Student: The target is a transposase IS30-like helix-turn-helix domain-containing protein, or possibly one domain of it.

Target sequence: MEATVQRKTLTMEDRKVLAEMWAAGERAAVIAVKLGVCPDTVYKELKRGYTGTLNELSRPAYDPARGQAEYQRRLRNRGRWRRDKEEHHGAEAET

Starting nanobody sequence: EVQLVESGGGLVQAGGSLRLSCVASGITFGDNALAWYRQPPGNERDWVATIDGPFPVYADSVKGRFTVSRDNAKNTLYLQMNSLEPEDTATYYCWDSDSKIWGQGTLVTVSS

Predicted complex (target, then binder):
């Protein structure tokens, strides 16, 4: 158990809300407020779920299933092999 | 009137580097998406890189070689191009997601 400040781990439901708002053109700061996280957390998640293409609004396209899979992969590696720090965190640390 | 002006293109040998700039007037860059596209001679315009807020993304063909960045204080978008290849020869265009306008382009020619 690791908590020095209250923080939130994004759920699959949160990722789906992020995906809908992002595709609709919402700014990351607005999405962050909706999800109860900081904007850096939103951008890190967008990077995890980036599909390699742009969406119709010419923003980086985001897939919530890819985002969750990538998050779980990096979390598993971090928990077992502390030598490899593959995850990047903004103002908040996630475990 | 909104304008985007690209500069920094030129002739360079393969393996060389160039830095492109795109300066905006009539608008102020915020945290909106800004992008570089390129049009090789006789071909369609291809996406190169986008920076959305602090988040850069790249086409697979340029990953690891190109770096997109922005300086909102100077109202400028940059593209640092390293390890240039002849296939990178194109007119490079700046694009702003808010105004949806394009610059006039800057020509990059990479010789073998």
């Amino acid at each position: 158990m690791e908590a020095t400040v209250q923080r939130k781990t994004l759920t699959m439901e949160d990722r789906k809300v992020l995906a809908e708002m992002w595709a609709a053109g919402e700014r990351a700061a607005v999405i962050a407020v909706k999800l109860g996280v900081c904007p850096d957390t939103v951008y890190k998640e967008l990077k995890r779920g980036y599909t390699g293409t742009l969406n119709e609004l010419s923003r980086p396209a985001y897939d919530p299933a890819r985002g969750q899979a990538e998050y779980q992969r990096r979390l598993r590696n971090r928990g077992r092999w502390r030598r490899d720090k593959e995850e990047h965190h903004g103002a908040e640390a996630e475990t | 009137e909104v304008q985007l002006v690209e500069s920094g293109g030129g002739l360079v040998q393969a393996g060389g580097s160039l830095r492109l700039s795109c300066v905006a007037s009539g608008i102020t860059f915020g945290d909106n998406a800004l992008a570089w596209y390129r049009q090789p001679p006789g071909n369609e315009r291809d996406w190169v890189a986008t920076i959305d807020g602090p988040f850069p993304v790249y086409a697979d063909s340029v990953k690891g070689r190109f770096t997109v960045s922005r300086d909102n204080a100077k109202n400028t978008l940059y593209l640092q191009m390293n390890s240039l290849e002849p296939e990178d020869t194109a007119t490079y265009y700046c694009w702003d997601s808010d105004s949806k306008i394009w610059g006039q382009g800057t020509l990059v020619t990479v010789s073998s």

Which site are we considering?

Tutor: A surface of helices and loops, spanning parts of target Trp22 to Ala29 and Tyr43 to Pro60. All structures and outcomes here are computed rather than measured, with each effect judged by comparing how predicted interfaces score. The starting nanobody, our initial working design, has no reliable placement on the target.

Student: What happens with glycine 53 to alanine plus phenylalanine 55 to tyrosine, in the binder's CDR2 loop?

Tutor: The variant scores below the working design. It adds a methyl and a hydroxyl group, and its placement remains uncertain.

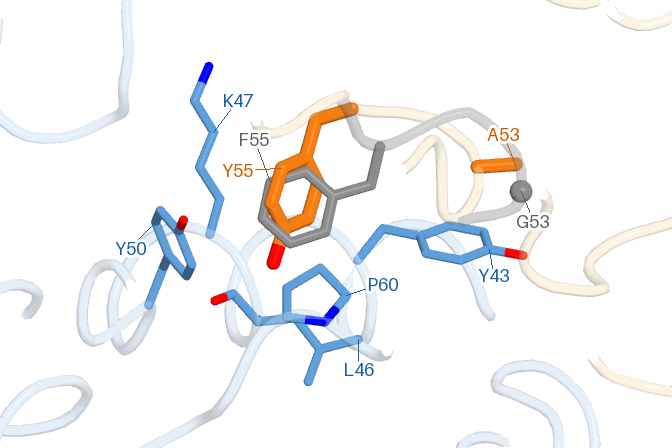
Glycine 53 to alanine and phenylalanine 55 to tyrosine, old side chains gray and new orange, with target Tyr43, Leu46, Lys47, Tyr50 and Pro60 blue. In every panel, a dashed line is a polar contact in that particular model; only those that persist from model to model count as bonds in the text.

Student: And glycine 53 to glutamate?

Tutor: Predicted binding is weaker. The loop gains a charge and loses backbone freedom, but no dependable contacts show whether either matters.

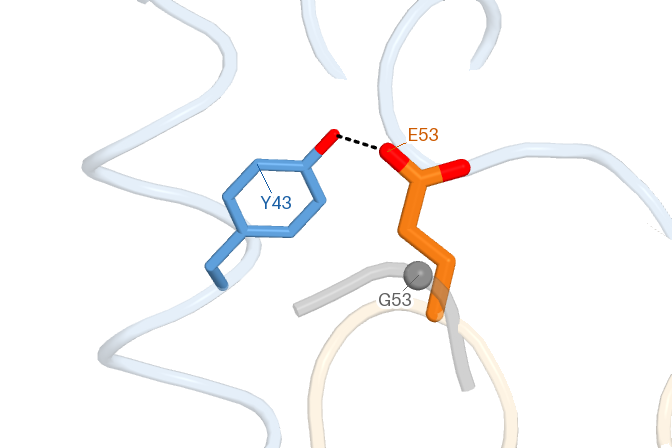
Glycine 53 to glutamate, with target Tyr43.

Student: What about threonine 50 to glycine, at the start of CDR2?

Tutor: That is predicted to be damaging. Losing a branched side chain might loosen the strand, though the complex is too uncertain to tell.

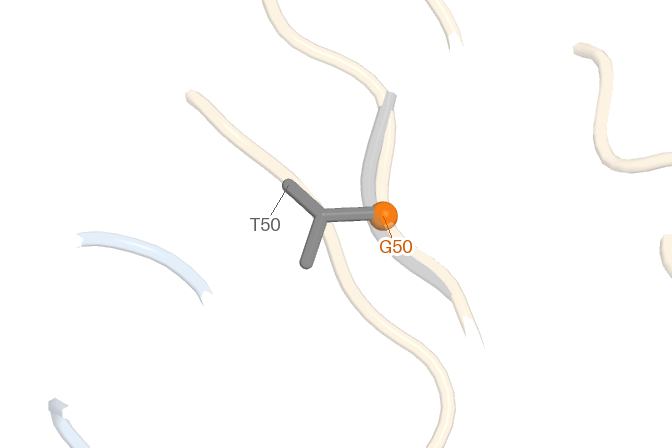
Threonine 50 to glycine, with the old binder overlaid on the new pose.

Student: Phenylalanine 55 to alanine?

Tutor: It is inferior by the score. CDR2 gives up an aromatic ring and still has no clear place to dock.

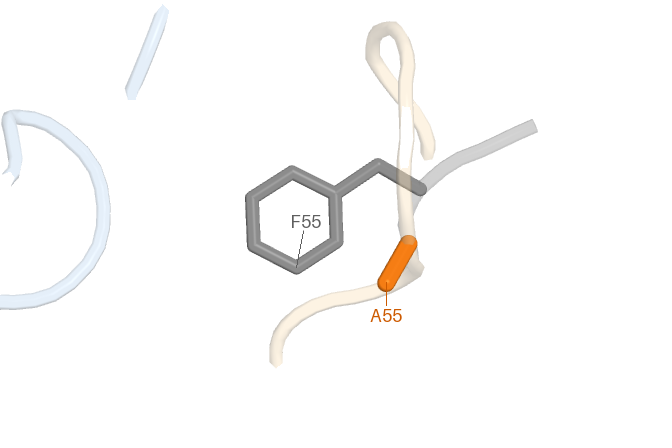
Phenylalanine 55 to alanine in overlay, with no target residue near enough to draw.

Student: How do proline 54 to glutamate and valine 57 to isoleucine fare together?

Tutor: They score below the working design. One frees the CDR2 backbone and adds charge, the other adds bulk, and no trustworthy pose emerges.

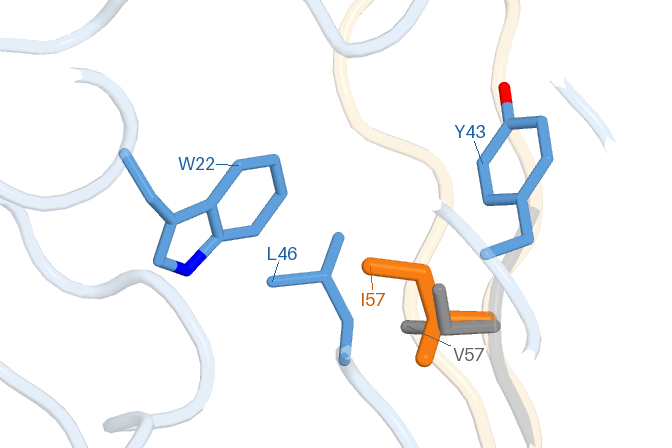
Valine 57 to isoleucine in overlay, with target Trp22, Tyr43 and Leu46.

Student: And alanine 33 to asparagine, in CDR1, with glycine 53 to isoleucine?

Tutor: The pair weakens predicted binding. Both loops gain larger side chains, without any reliable contacts to explain the result.

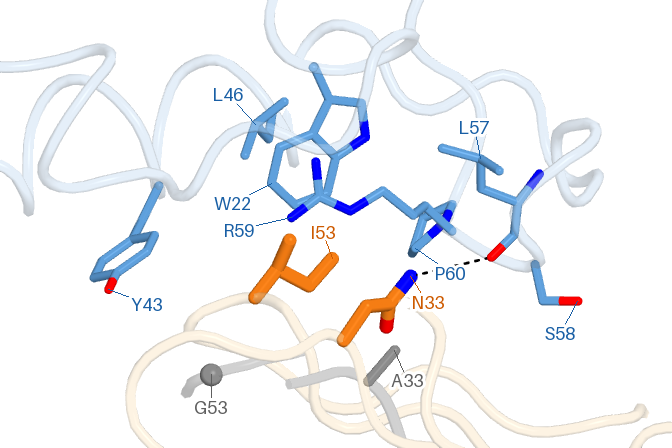
Alanine 33 to asparagine and glycine 53 to isoleucine, with target Trp22, Tyr43, Leu46 and Leu57 to Pro60.

Student: What does phenylalanine 55 to glutamate do?

Tutor: It is predicted to be damaging. A carboxylate replaces the hydrophobic ring, and the docking stays unresolved.

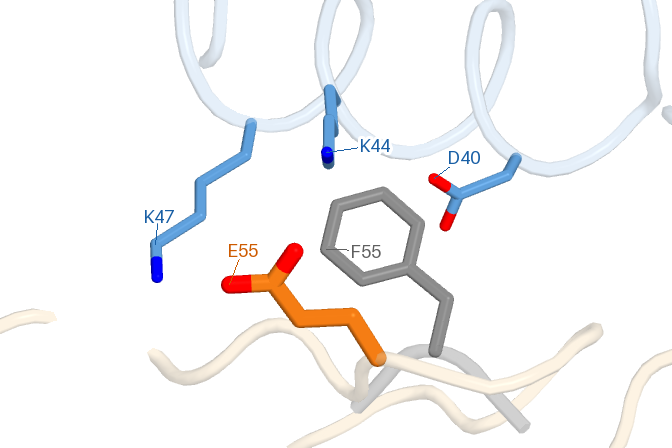
Phenylalanine 55 to glutamate in overlay, with target Asp40, Lys44 and Lys47.

Student: Proline 54 to alanine with phenylalanine 55 to aspartate?

Tutor: This variant is inferior by the score. It removes both a backbone restraint and an aromatic surface, and cannot be placed with confidence.

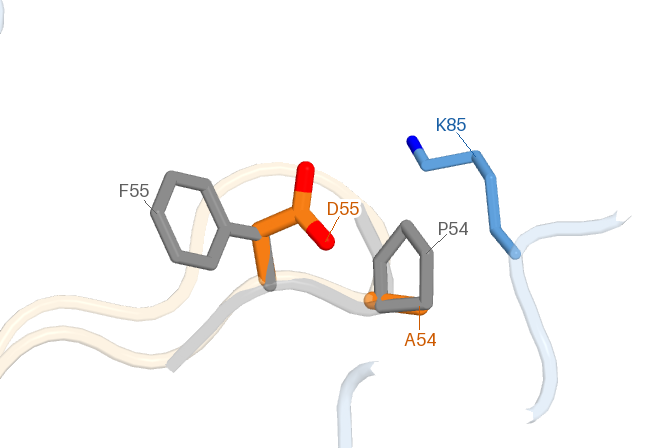
Proline 54 to alanine and phenylalanine 55 to aspartate in overlay, with target Lys85.

Student: What about tryptophan 95 to glycine, in CDR3?

Tutor: Predicted binding is weaker. The large ring may support the base of the loop, but there is no credible interface to inspect. The starting sequence remains the working design.

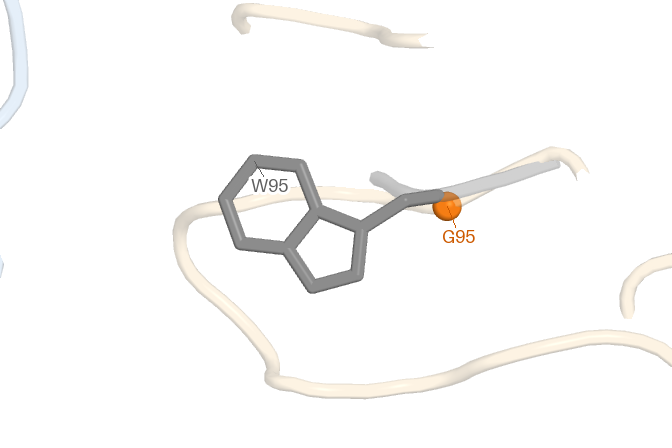
Tryptophan 95 to glycine, with the old binder overlaid on the new pose.

Student: And aspartate 52 to phenylalanine, in CDR2?

Tutor: That is predicted to be advantageous, and the variant becomes the working design. With aspartate there is no dependable pose, whereas Phe52 rests against target Tyr43, Leu46, Lys47 and Pro60. These offer a largely nonpolar surface, including the lysine's hydrocarbon stem, which probably suits a ring better than a carboxylate that is costly to remove from water.

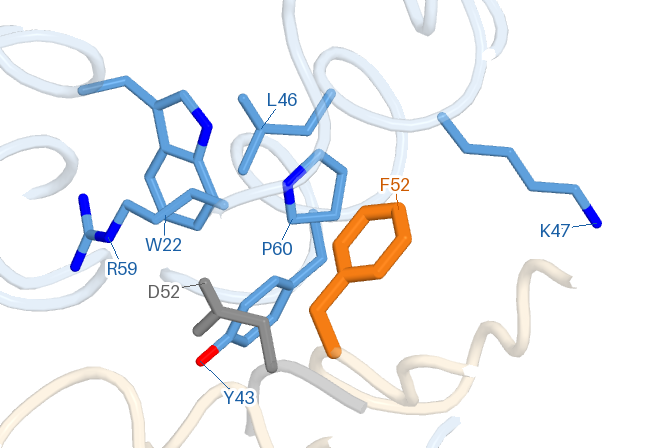
Aspartate 52 to phenylalanine, with target Trp22, Tyr43, Leu46, Lys47, Arg59 and Pro60.

Student: From there, what about glycine 53 to tyrosine with phenylalanine 55 to aspartate?

Tutor: Predicted binding is much weaker. In the working design, Gly53 grazes target Tyr43, while binder Phe55 lies against target Tyr43, Lys44 and Lys47. The variant loses its defined pose. Crowding at position 53 or lost packing at 55 could be responsible.

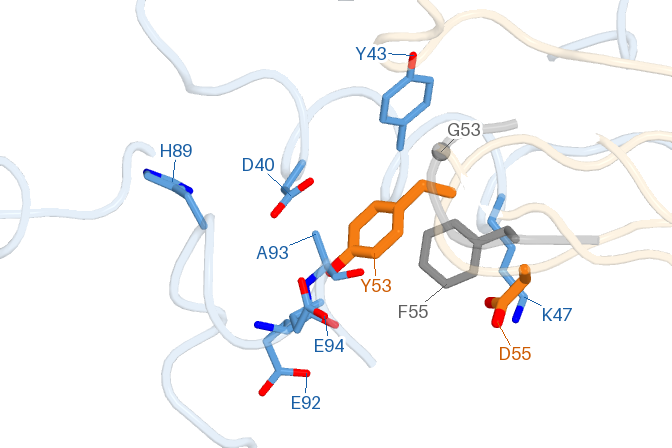
Glycine 53 to tyrosine and phenylalanine 55 to aspartate, overlaid on the earlier pose, with target residues including Asp40, Tyr43 and Lys47.

Student: And glycine 53 to leucine alone?

Tutor: It scores below the working design. Glycine's light touch on target Tyr43 gives way to an uncertain placement. Since every variant replacing this glycine scores lower, the turn may need its small size or flexibility.

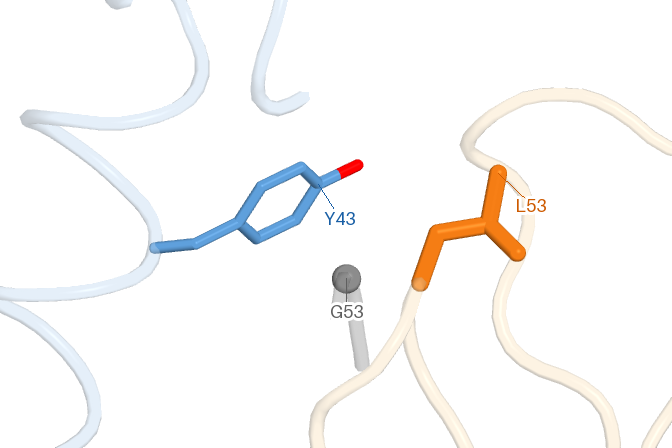
Glycine 53 to leucine, with target Tyr43.

Student: How about aspartate 31 to isoleucine, in CDR1, with proline 54 to tyrosine?

Tutor: Together they are predicted to be severely damaging. Binder Asp31 forms a salt bridge with target Arg27 and hydrogen-bonds through its backbone to target Tyr43, against which binder Pro54 sits. The variant has no reliable pose. Losing either the charge pair or proline's rigidity might explain that.

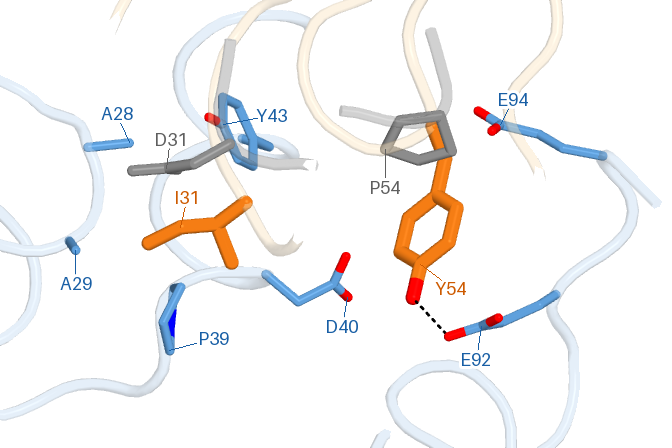
Aspartate 31 to isoleucine and proline 54 to tyrosine, with target residues including Ala28, Ala29, Asp40 and Tyr43.

Student: What about asparagine 32 to serine, in CDR1, with aspartate 98 to serine, in CDR3?

Tutor: Predicted binding is much stronger, and both substitutions join the working design. Position 32 stays peripheral, brushing target Arg27 and Arg59 instead of Tyr43. Position 98 gives up a salt bridge with target Arg27, but the serine still lies against that arginine and hydrogen-bonds to target Arg59 and the backbone of target Gly25.

Elsewhere, binder Ala33 and Tyr37 now meet target Trp22 and Ser58, respectively, and binder Trp95 hydrogen-bonds to the target's Leu57 backbone. The smaller side chains may allow a closer fit, though neither can be credited alone.

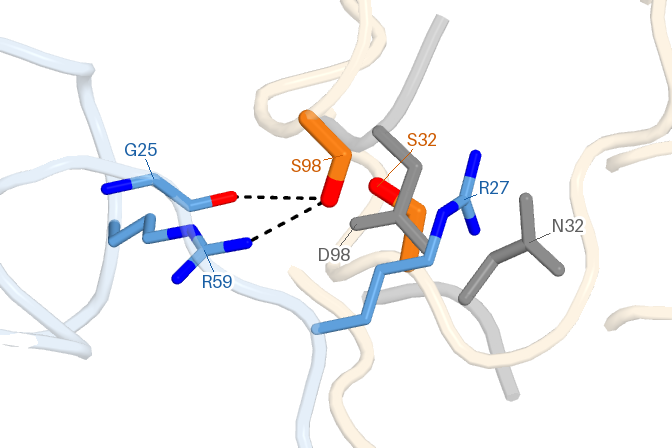
Asparagine 32 to serine and aspartate 98 to serine, with target Gly25, Arg27 and Arg59.

Student: And serine 32 to aspartate with serine 98 to glutamine?

Tutor: That variant is far inferior by the score. Gln98 keeps contact with target Arg27 but lacks serine's hydrogen bonds. Target Tyr43 gains a hydrogen bond from the backbone of binder Asp32 and packing from binder Asp31. However, Asp31 loses its hydrogen bonds to the target backbone at Ala28 and Ala29, and binder Ala33 leaves target Trp22. CDR1 seems to shift, and either substitution could be to blame, so both serines stay.

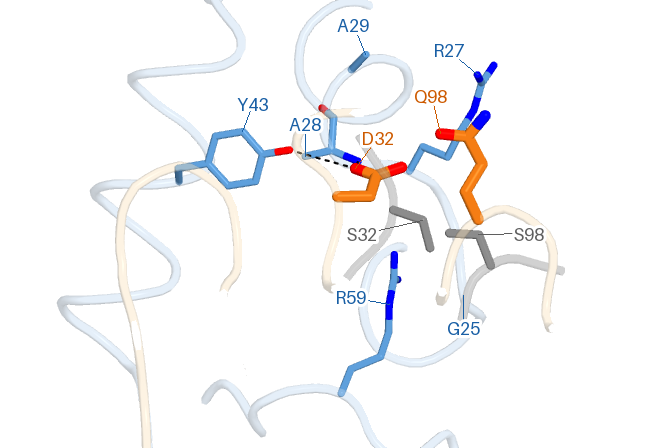
Serine 32 to aspartate and serine 98 to glutamine, with target Gly25, Arg27, Ala28, Ala29, Tyr43 and Arg59.

Student: What does valine 57 to alanine do in CDR2?

Tutor: It scores far below the working design. Binder Val57 presses against target Tyr50, and with alanine the pose becomes uncertain. A lone methyl group is probably too short to keep that hydrophobic contact.

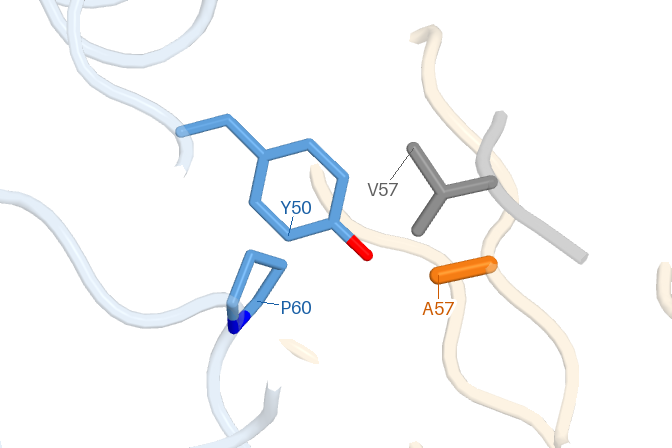
Valine 57 to alanine, with target Tyr50 and Pro60.

Student: And next door, proline 56 to glutamate?

Tutor: It is superior by the score and is carried forward. Neither residue touches the target consistently, so direct contacts do not explain the gain. Around it, binder Thr50 trades packing against target Pro60 for a hydrogen bond to the target's Ser58 backbone. Binder Phe52 exchanges target Lys47 for Ala28, binder Phe55 gains target Tyr50, and binder Ala33 loses target Trp22. Removing proline's constraint may let CDR2 settle differently.

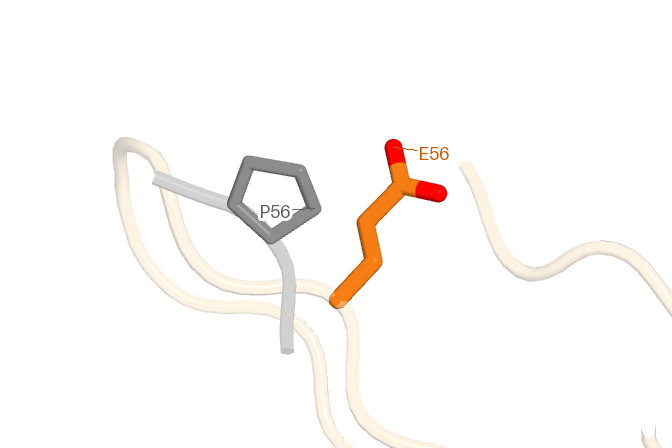
Proline 56 to glutamate, with no target residue near enough to draw.

Student: Which design is best overall?

Tutor: The one combining aspartate 52 to phenylalanine, asparagine 32 to serine, aspartate 98 to serine and proline 56 to glutamate. It scores far above the start, and its interface is confidently predicted.

Final sequence: EVQLVESGGGLVQAGGSLRLSCVASGITFGDSALAWYRQPPGNERDWVATIFGPFEVYADSVKGRFTVSRDNAKNTLYLQMNSLEPEDTATYYCWDSSSKIWGQGTLVTVSS

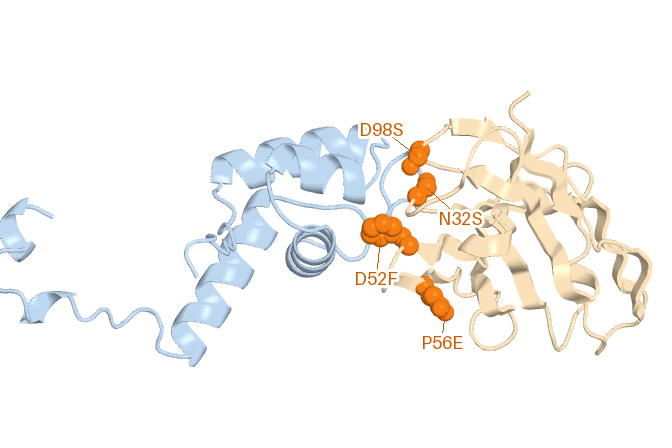
The whole complex, target pale blue and binder pale orange, with side chains that differ from the start as orange spheres.

Student: So what does this target want from a binder?

Tutor: The predictions favor a hydrophobic CDR2 face. Phe52 sits against target Trp22, Ala28, Tyr43 and Leu46, and Phe55 against target Leu46, Lys47, Tyr50 and Pro60. Binder position 57 appears to need more bulk than alanine offers.

They also favor hydrogen bonds around that patch, often to the target's backbone, as made by binder Asp31, Thr50, Trp95, Ser98 and Lys100. Target Arg27 is held by the backbone of binder Thr28 and Phe29, and target Arg59 by binder Ser97 and Ser98. Framework Tyr37 and Trp47 extend the interface onto target Ser58 and Leu54, though no substitution tests them.

Small polar serines are the preferred pair at binder positions 32 and 98, even at the cost of a salt bridge, and glutamate is preferred to proline at 56. The predictions argue against aspartate at 52, enlarging Gly53, or stripping the side chains of Thr50, Phe55, Val57 or Trp95. Keeping Asp31 and Pro54 also looks prudent, although they change only in paired substitutions.